Shaping a minibinder against a FeoA-like domain

The starting design is a helical minibinder of 92 residues: SPNLLIDIYEDLWDRYEEAGGKPSEKEFEKVVDEVLRKFREEKGVNISRDFVRRFFRAIVKGDYKRMLKVLREFRKENPEAKPLFIFFADLN

Its target is a ferrous iron transporter FeoA-like domain-containing protein from Phycisphaerales: MVATESQQVYTVGVIVTEPTRTKPIRLTQLAQGQSARLDSSSLPDIQTEELRAMGLGPECELRVCKMGEPCIIWLGSGAGGCRIALAKKLADHLHVRPC

In silico complex, binder last:
Amino acid sequence: MVATESQQVYTVGVIVTEPTRTKPIRLTQLAQGQSARLDSSSLPDIQTEELRAMGLGPECELRVCKMGEPCIIWLGSGAGGCRIALAKKLADHLHVRPC
Amino acid sequence: SPNLLIDIYEDLWDRYEEAGGKPSEKEFEKVVDEVLRKFREEKGVNISRDFVRRFFRAIVKGDYKRMLKVLREFRKENPEAKPLFIFFADLN
């Protein structure tokens, strides 16, 4: 049987390659229940640093709990995370890569 | 640790969605009654009926300023409550 990884299209001698990254979208474009990683912020530096200090920094894992006003975001991986509430207009300035 | 305001908000949001985003007046009052009962029975918390009405009304209207006003009034009346809604944070 000739088995290949669908991602690599070929063979046994697996070459580890960097996965193709998804295009960033605005956090408010995520569906309720959808997970993502934070890519970037277009908020002023002061606000960006405040969010980072609370755990919302580059590459942090997040999931949308409720997409309302406010939107409720789960920060963290697994059971050890916490919830934060963001005004949609703040969330509109955060770009994420869906998982 | 428990963030009471987020717990109430998420419960109300779920019920808002269950009502298709447009609860009738009767459905509105039923939601208020059920939330008050749930939090009393499950968390031992007596929430103001007027607060739950204003909170749910803000959800139904989808109005940022209305929601912010409700939350500020809650914090004023409940100074021991944890301030996790600060990311409404004054954008000024």

The binder's first helix lies across target residues K66, G68, E69, P70, I72 and R83. Binder I6, Y9, E10 and W13 provide the packing, while D7, E10 and D14 form salt bridges. Binder Y64 and M67 reach in from the fourth helix, and F87, F88 and L91 in the tail loop settle around target L51, P70, L86, A87 and L90. Every structure and binding verdict here is computed, not measured.

Each variant is built on the best design so far, called the template, and compared with it.

Q: Is the F88→L + A89→L variant a predicted improvement over the starting design?

A: Yes, an improvement, and both swaps enter the template. Binder position 88 gives up its packing against target P70 and A87, while the new L89 only grazes target L90. These contacts do not explain the gain, and neither swap can be credited alone.

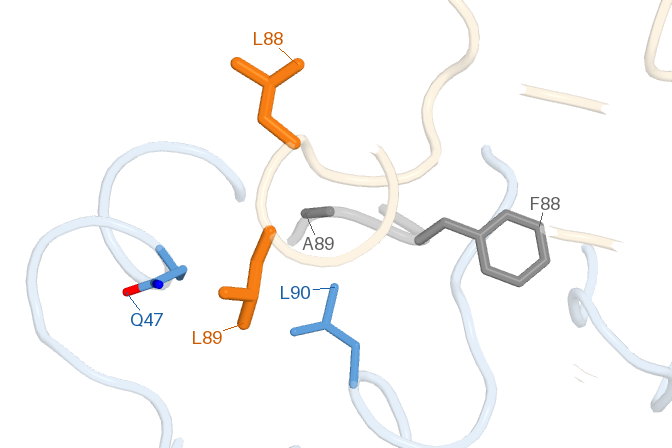
F88→L + A89→L near target Q47 and L90, with the old binder overlaid on the new pose, old side chains gray, new ones orange and target residues blue. Dashes in these pictures mark polar contacts in a single prediction; only those that persist from model to model count as bonds in the text.

Q: With I86→H, is the binder predicted to become less sticky toward the target?

A: No, it is predicted to become stickier, and H86 is kept. Neither side chain at this tail position makes a lasting contact with the target, so the reason is unclear.

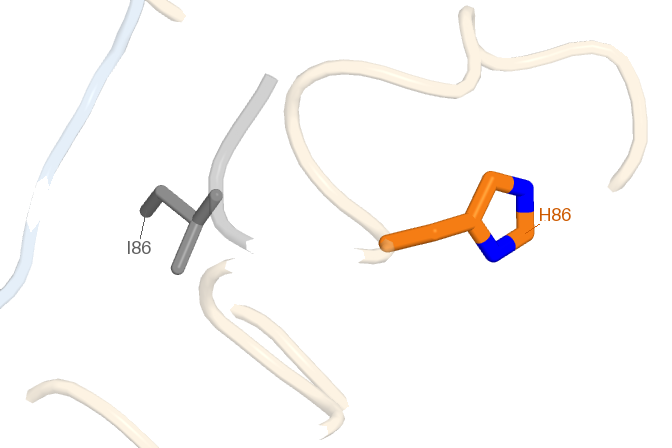
I86→H, with the old binder overlaid on the new pose and no target residue near enough to draw.

Q: Which better describes Y9→A + W13→Q + G21→K + G62→K: a stronger predicted binder than the template, or a weaker one?

A: A much weaker one in the model. Binder Y9 rests on target E69, P70 and I72 and hydrogen-bonds to the backbone of the first two, whereas alanine merely brushes I72. Binder Q13 trades tryptophan's contacts for a hydrogen bond to the target P70 backbone, and the loop lysines add little contact. Losing two aromatic rings probably matters most.

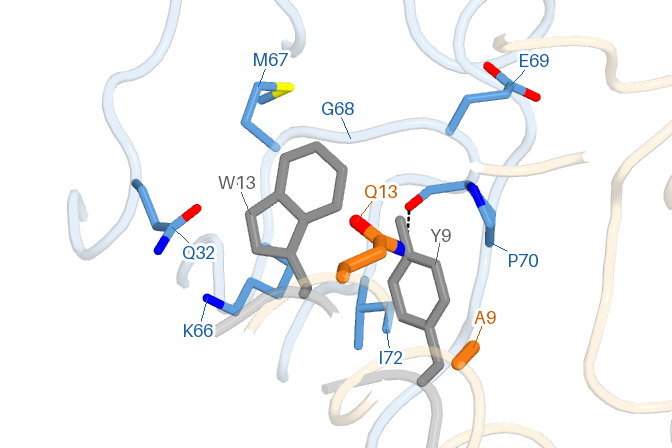
Y9→A and W13→Q beside target Q32, K66 through P70, and I72.

Q: Is N3→L + D7→E predicted to disrupt association with the target?

A: Yes, severely. Binder N3, just before the first helix, loses a faint contact with target R83, while binder E7 keeps the salt bridge that D7 makes to that arginine. Such small changes leave the large drop unexplained.

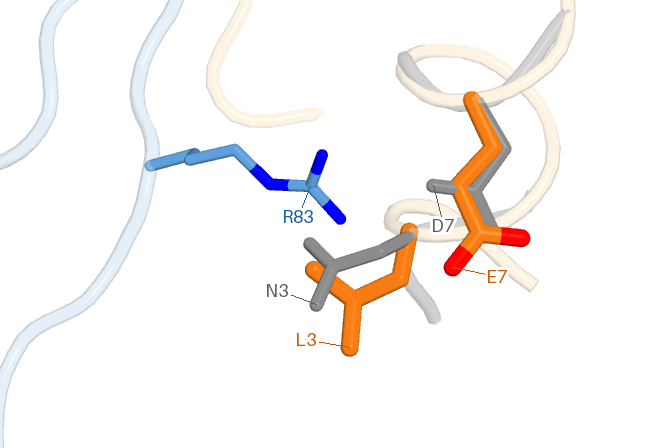
N3→L + D7→E beside target R83.

Q: Suppose someone swaps in E10→M. Would that be an upgrade for predicted binding?

A: No, a downgrade. Methionine keeps this first-helix position against target K66, I72 and R83 and adds C65, but being uncharged it cannot form the salt bridge to R83. Elsewhere, binder W13 loses a hydrogen bond to target Q32, and binder L88 gains a backbone bond to target A85. The losses seem to outweigh the gains.

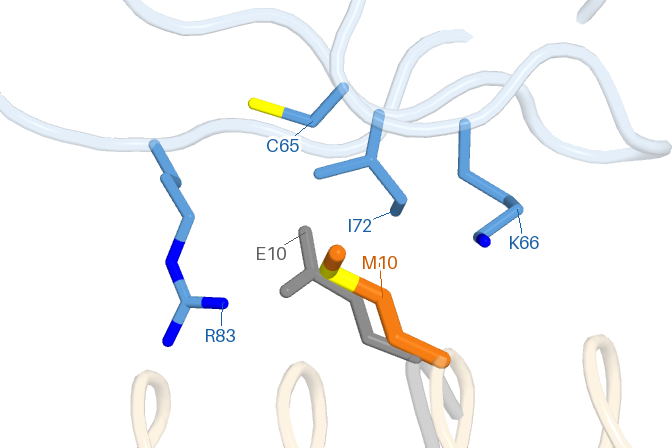
E10→M among target C65, K66, I72 and R83.

Q: Briefly: Y9→R + L84→M + F85→Q + L88→F and predicted binding?

A: Impairs it greatly, and the binder can no longer be placed reliably. In the template, binder Y9 covers the target's E69–P70 loop, F85 meets target A85, and L88 now rests on target P70 and A87. Replacing the tyrosine ring with a flexible, charged chain is a plausible cause, though the tail swaps may contribute.

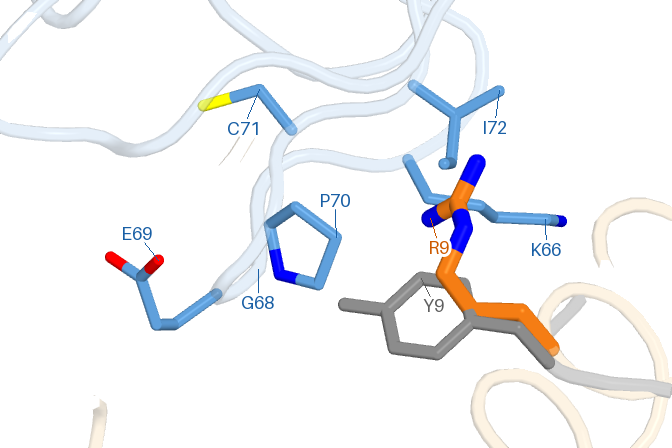
Y9→R overlaid on the template's pose, near target E69, P70 and I72.

Q: Is the Y9→E variant an improvement over the template in predicted binding?

A: No, it's a large step backward, with no dependable pose. This single swap shows that binder position 9 matters in itself. Glutamate lacks a ring to lay against target P70 and I72, and its charge may be repelled by target E69.

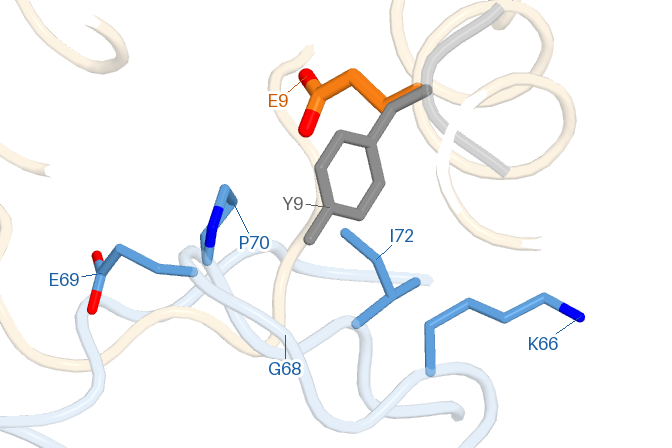
Y9→E overlaid on the template's pose, near target K66, G68, E69, P70 and I72.

Q: With I6→V + E27→Q + L84→E + F85→K, does the modelled binder become less sticky?

A: Yes, less sticky in the prediction. The shorter V6 in the binder's first helix keeps target R83 but no longer reaches I72. In the tail, K85 leaves target A85 and just skims M54, although binder H86 and L88 gain backbone bonds to A85. Binder positions 27 and 84 hold no lasting contact before or after. Reduced packing at 6 or 85 may be responsible.

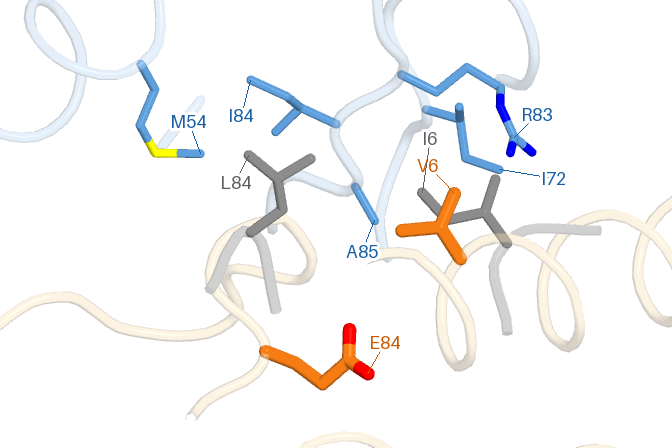
I6→V and L84→E with target M54, I72, R83, I84 and A85.

Q: Is N3→D + W13→T expected to give a stronger binder than the template, or a weaker one?

A: A weaker one is expected. Binder D3 gains a salt bridge and a backbone hydrogen bond with target R83, while binder E10 stops packing there. The small T13 keeps target K66 but loses G68 and Q32. The added charge pair apparently cannot make up for the missing ring.

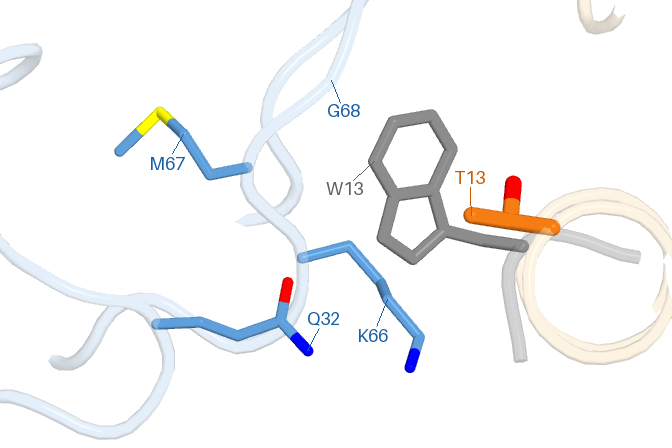
W13→T beside target Q32, K66, M67 and G68.

Q: Does E10→M + W13→Y + L84→R + F85→D disrupt the predicted association?

A: No, it promotes it, and all four swaps join the template. Binder M10 lies against target C65, K66 and I72. Binder Y13 keeps a ring on target K66 and G68 and hydrogen-bonds to the backbone of target M67 instead of to Q32, while binder E17 gains a salt bridge to K66.

In the tail, R84 hardly reaches target M54 and D85 lets go of target A85, but binder L88 gains a backbone bond to A85 and binder L91 meets target Q47. Since E10→M hurts on its own, its companions either offset its cost or change its setting.

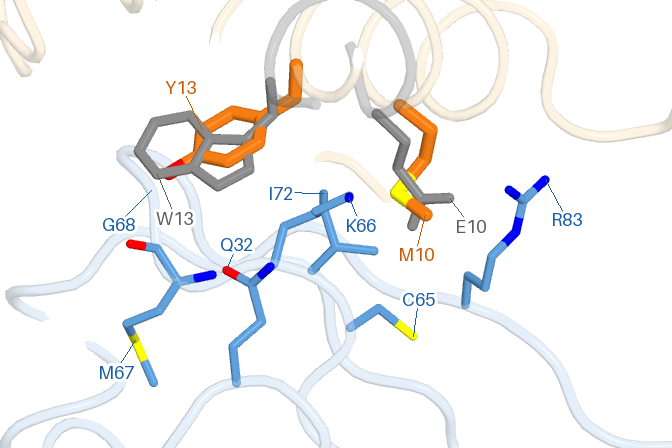
E10→M and W13→Y with target Q32, C65 through G68, I72 and R83.

Q: Suppose someone swaps in Y13→W + L89→Y. Would predicted binding get an upgrade?

A: No, a steep downgrade. In the tail, Y89 retains leucine's contacts with target P70 and A87 and adds a hydrogen bond to E69. Binder W13 regains target Q32 but loses the bond to target M67, and the bridge from binder E17 to target K66 disappears. Those losses may be the cause, though this variant cannot separate the two swaps.

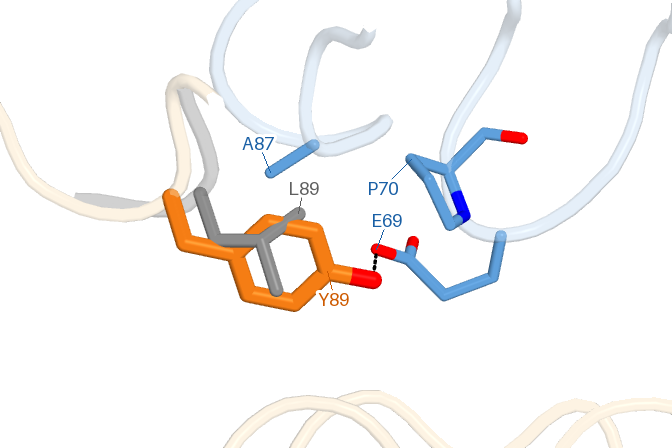
L89→Y beside target E69, P70 and A87.

Q: Briefly: I6→R + Y13→Q + E17→L + L91→S and computed binding?

A: Impairs it badly, leaving no trustworthy pose. All four positions touch the target in the template. Arginine at 6 would put a positive charge near target R83, glutamine removes the ring over target K66, leucine cannot pair with that lysine, and serine offers little to target L51 and L90. Any of these could contribute.

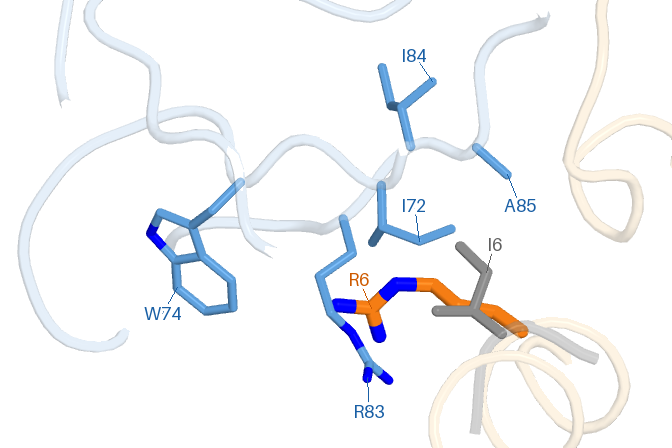
I6→R overlaid on the template's pose, near target I72, W74, R83, I84 and A85.

Q: Is D7→K + L89→A predicted to be an improvement over the template?

A: No, it's a long step backward, and the binder's placement becomes uncertain. Lysine reverses the charge facing target R83, and alanine removes most of the tail side chain that covers target P70 and A87. Either could plausibly loosen the interface.

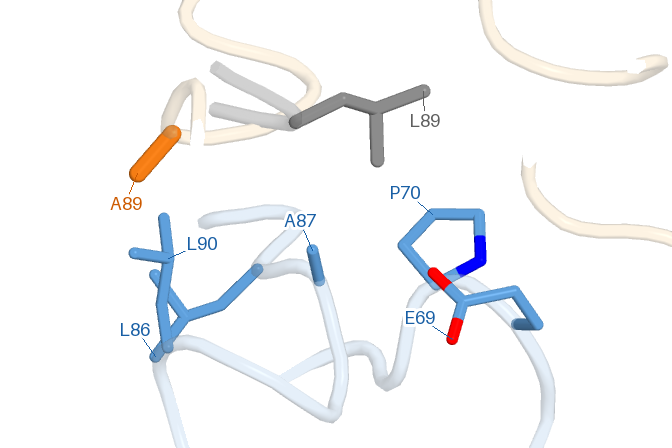
L89→A overlaid on the template's pose, near target E69, P70, L86, A87 and L90.

Q: With I6→Q + M10→Q + Y64→Q + L88→V, is the binder expected to become less sticky?

A: Yes, far less sticky in the model, which finds no convincing pose. Polar glutamines replace three of the binder's packing residues. Valine shortens binder L88, which in the template nestles against target M54, I84 and L86. A broad loss of nonpolar contact is the likely reason.

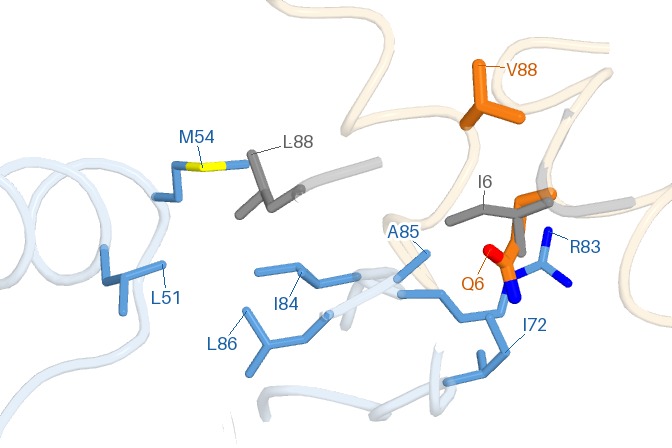
L88→V and I6→Q overlaid on the template's pose, near target L51, M54, I72 and R83 through L86.

Q: Which better describes N3→Y + D7→Y + Y64→K + L91→T: a stronger predicted binder, or a weaker one?

A: A far weaker one is predicted, again without a reliable placement. Binder position 7 loses the charge that pairs with target R83. Lysine replaces binder Y64 beside target K89, where like charges could repel, and threonine at 91 offers less surface to target L51 and L90. Their separate effects are unknown.

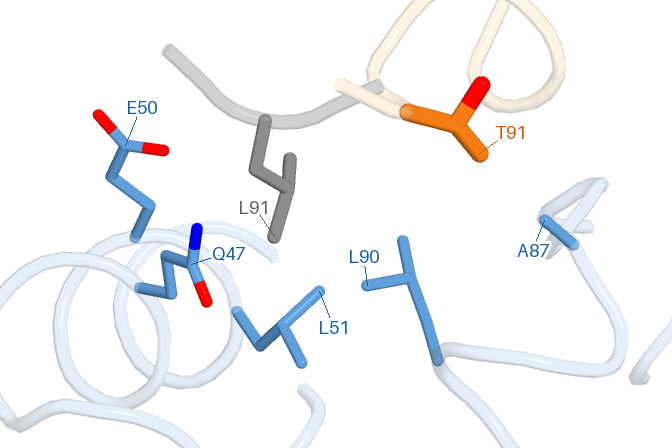
L91→T overlaid on the template's pose, near target Q47, E50, L51, A87 and L90.

Q: Does Y13→W alone disrupt the modelled association?

A: Yes, severely, so Y13 stays. Tryptophan still covers target K66 and G68, but the hydrogen bond to the target M67 backbone is gone, as is the bridge from binder E17 to K66. Tyrosine's smaller ring and hydroxyl seem to suit this polar network better. This swap could also account for the earlier drop with Y13→W + L89→Y, leaving the effect of Y89 open.

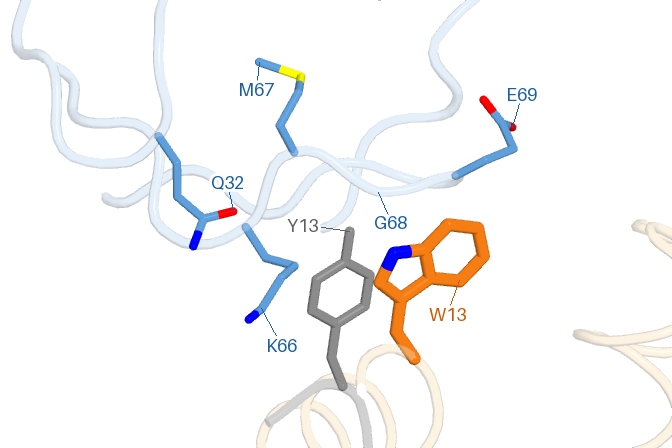
Y13→W beside target Q32 and K66 through E69.

The best design carries E10→M + W13→Y + L84→R + F85→D + I86→H + F88→L + A89→L. It has a confidently modelled interface and is predicted to bind far better than the start: SPNLLIDIYMDLYDRYEEAGGKPSEKEFEKVVDEVLRKFREEKGVNISRDFVRRFFRAIVKGDYKRMLKVLREFRKENPEAKPRDHFLLDLN

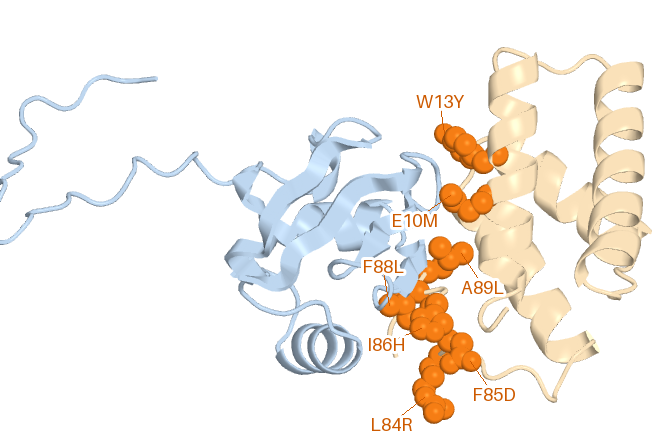
The final complex, with the target pale blue, the binder pale orange and the side chains that differ from the start as orange spheres.

What does this target want from a binder? The predictions favor a first helix with tyrosines at 9 and 13, each laying a ring on the target's K66–I72 stretch and hydrogen-bonding to its backbone. Single swaps support both. They also favor acidic residues facing the target's positive charges, with binder D7 at R83 and binder D14 and E17 at K66. Binder I6 and M10 supply nonpolar packing, though M10 comes out ahead only alongside other swaps.

Beyond that helix, the favored design sets binder Y64 against target E69, A87 and K89, and binder M67 and F87 against target P70. Its tail leucines at 88, 89 and 91 cover a largely nonpolar surface including target L51, M54, P70, I84, L86 and L90, with the backbone of binder L88 bonded to target A85 and A87. Support here comes from contacts and grouped swaps, so it is less direct. Binder H86 is favored for no visible reason.

The predictions argue against removing either first-helix tyrosine, returning to tryptophan at 13, shrinking the tail leucines, making several packing positions polar at once, or placing positive charge opposite target R83 or K89.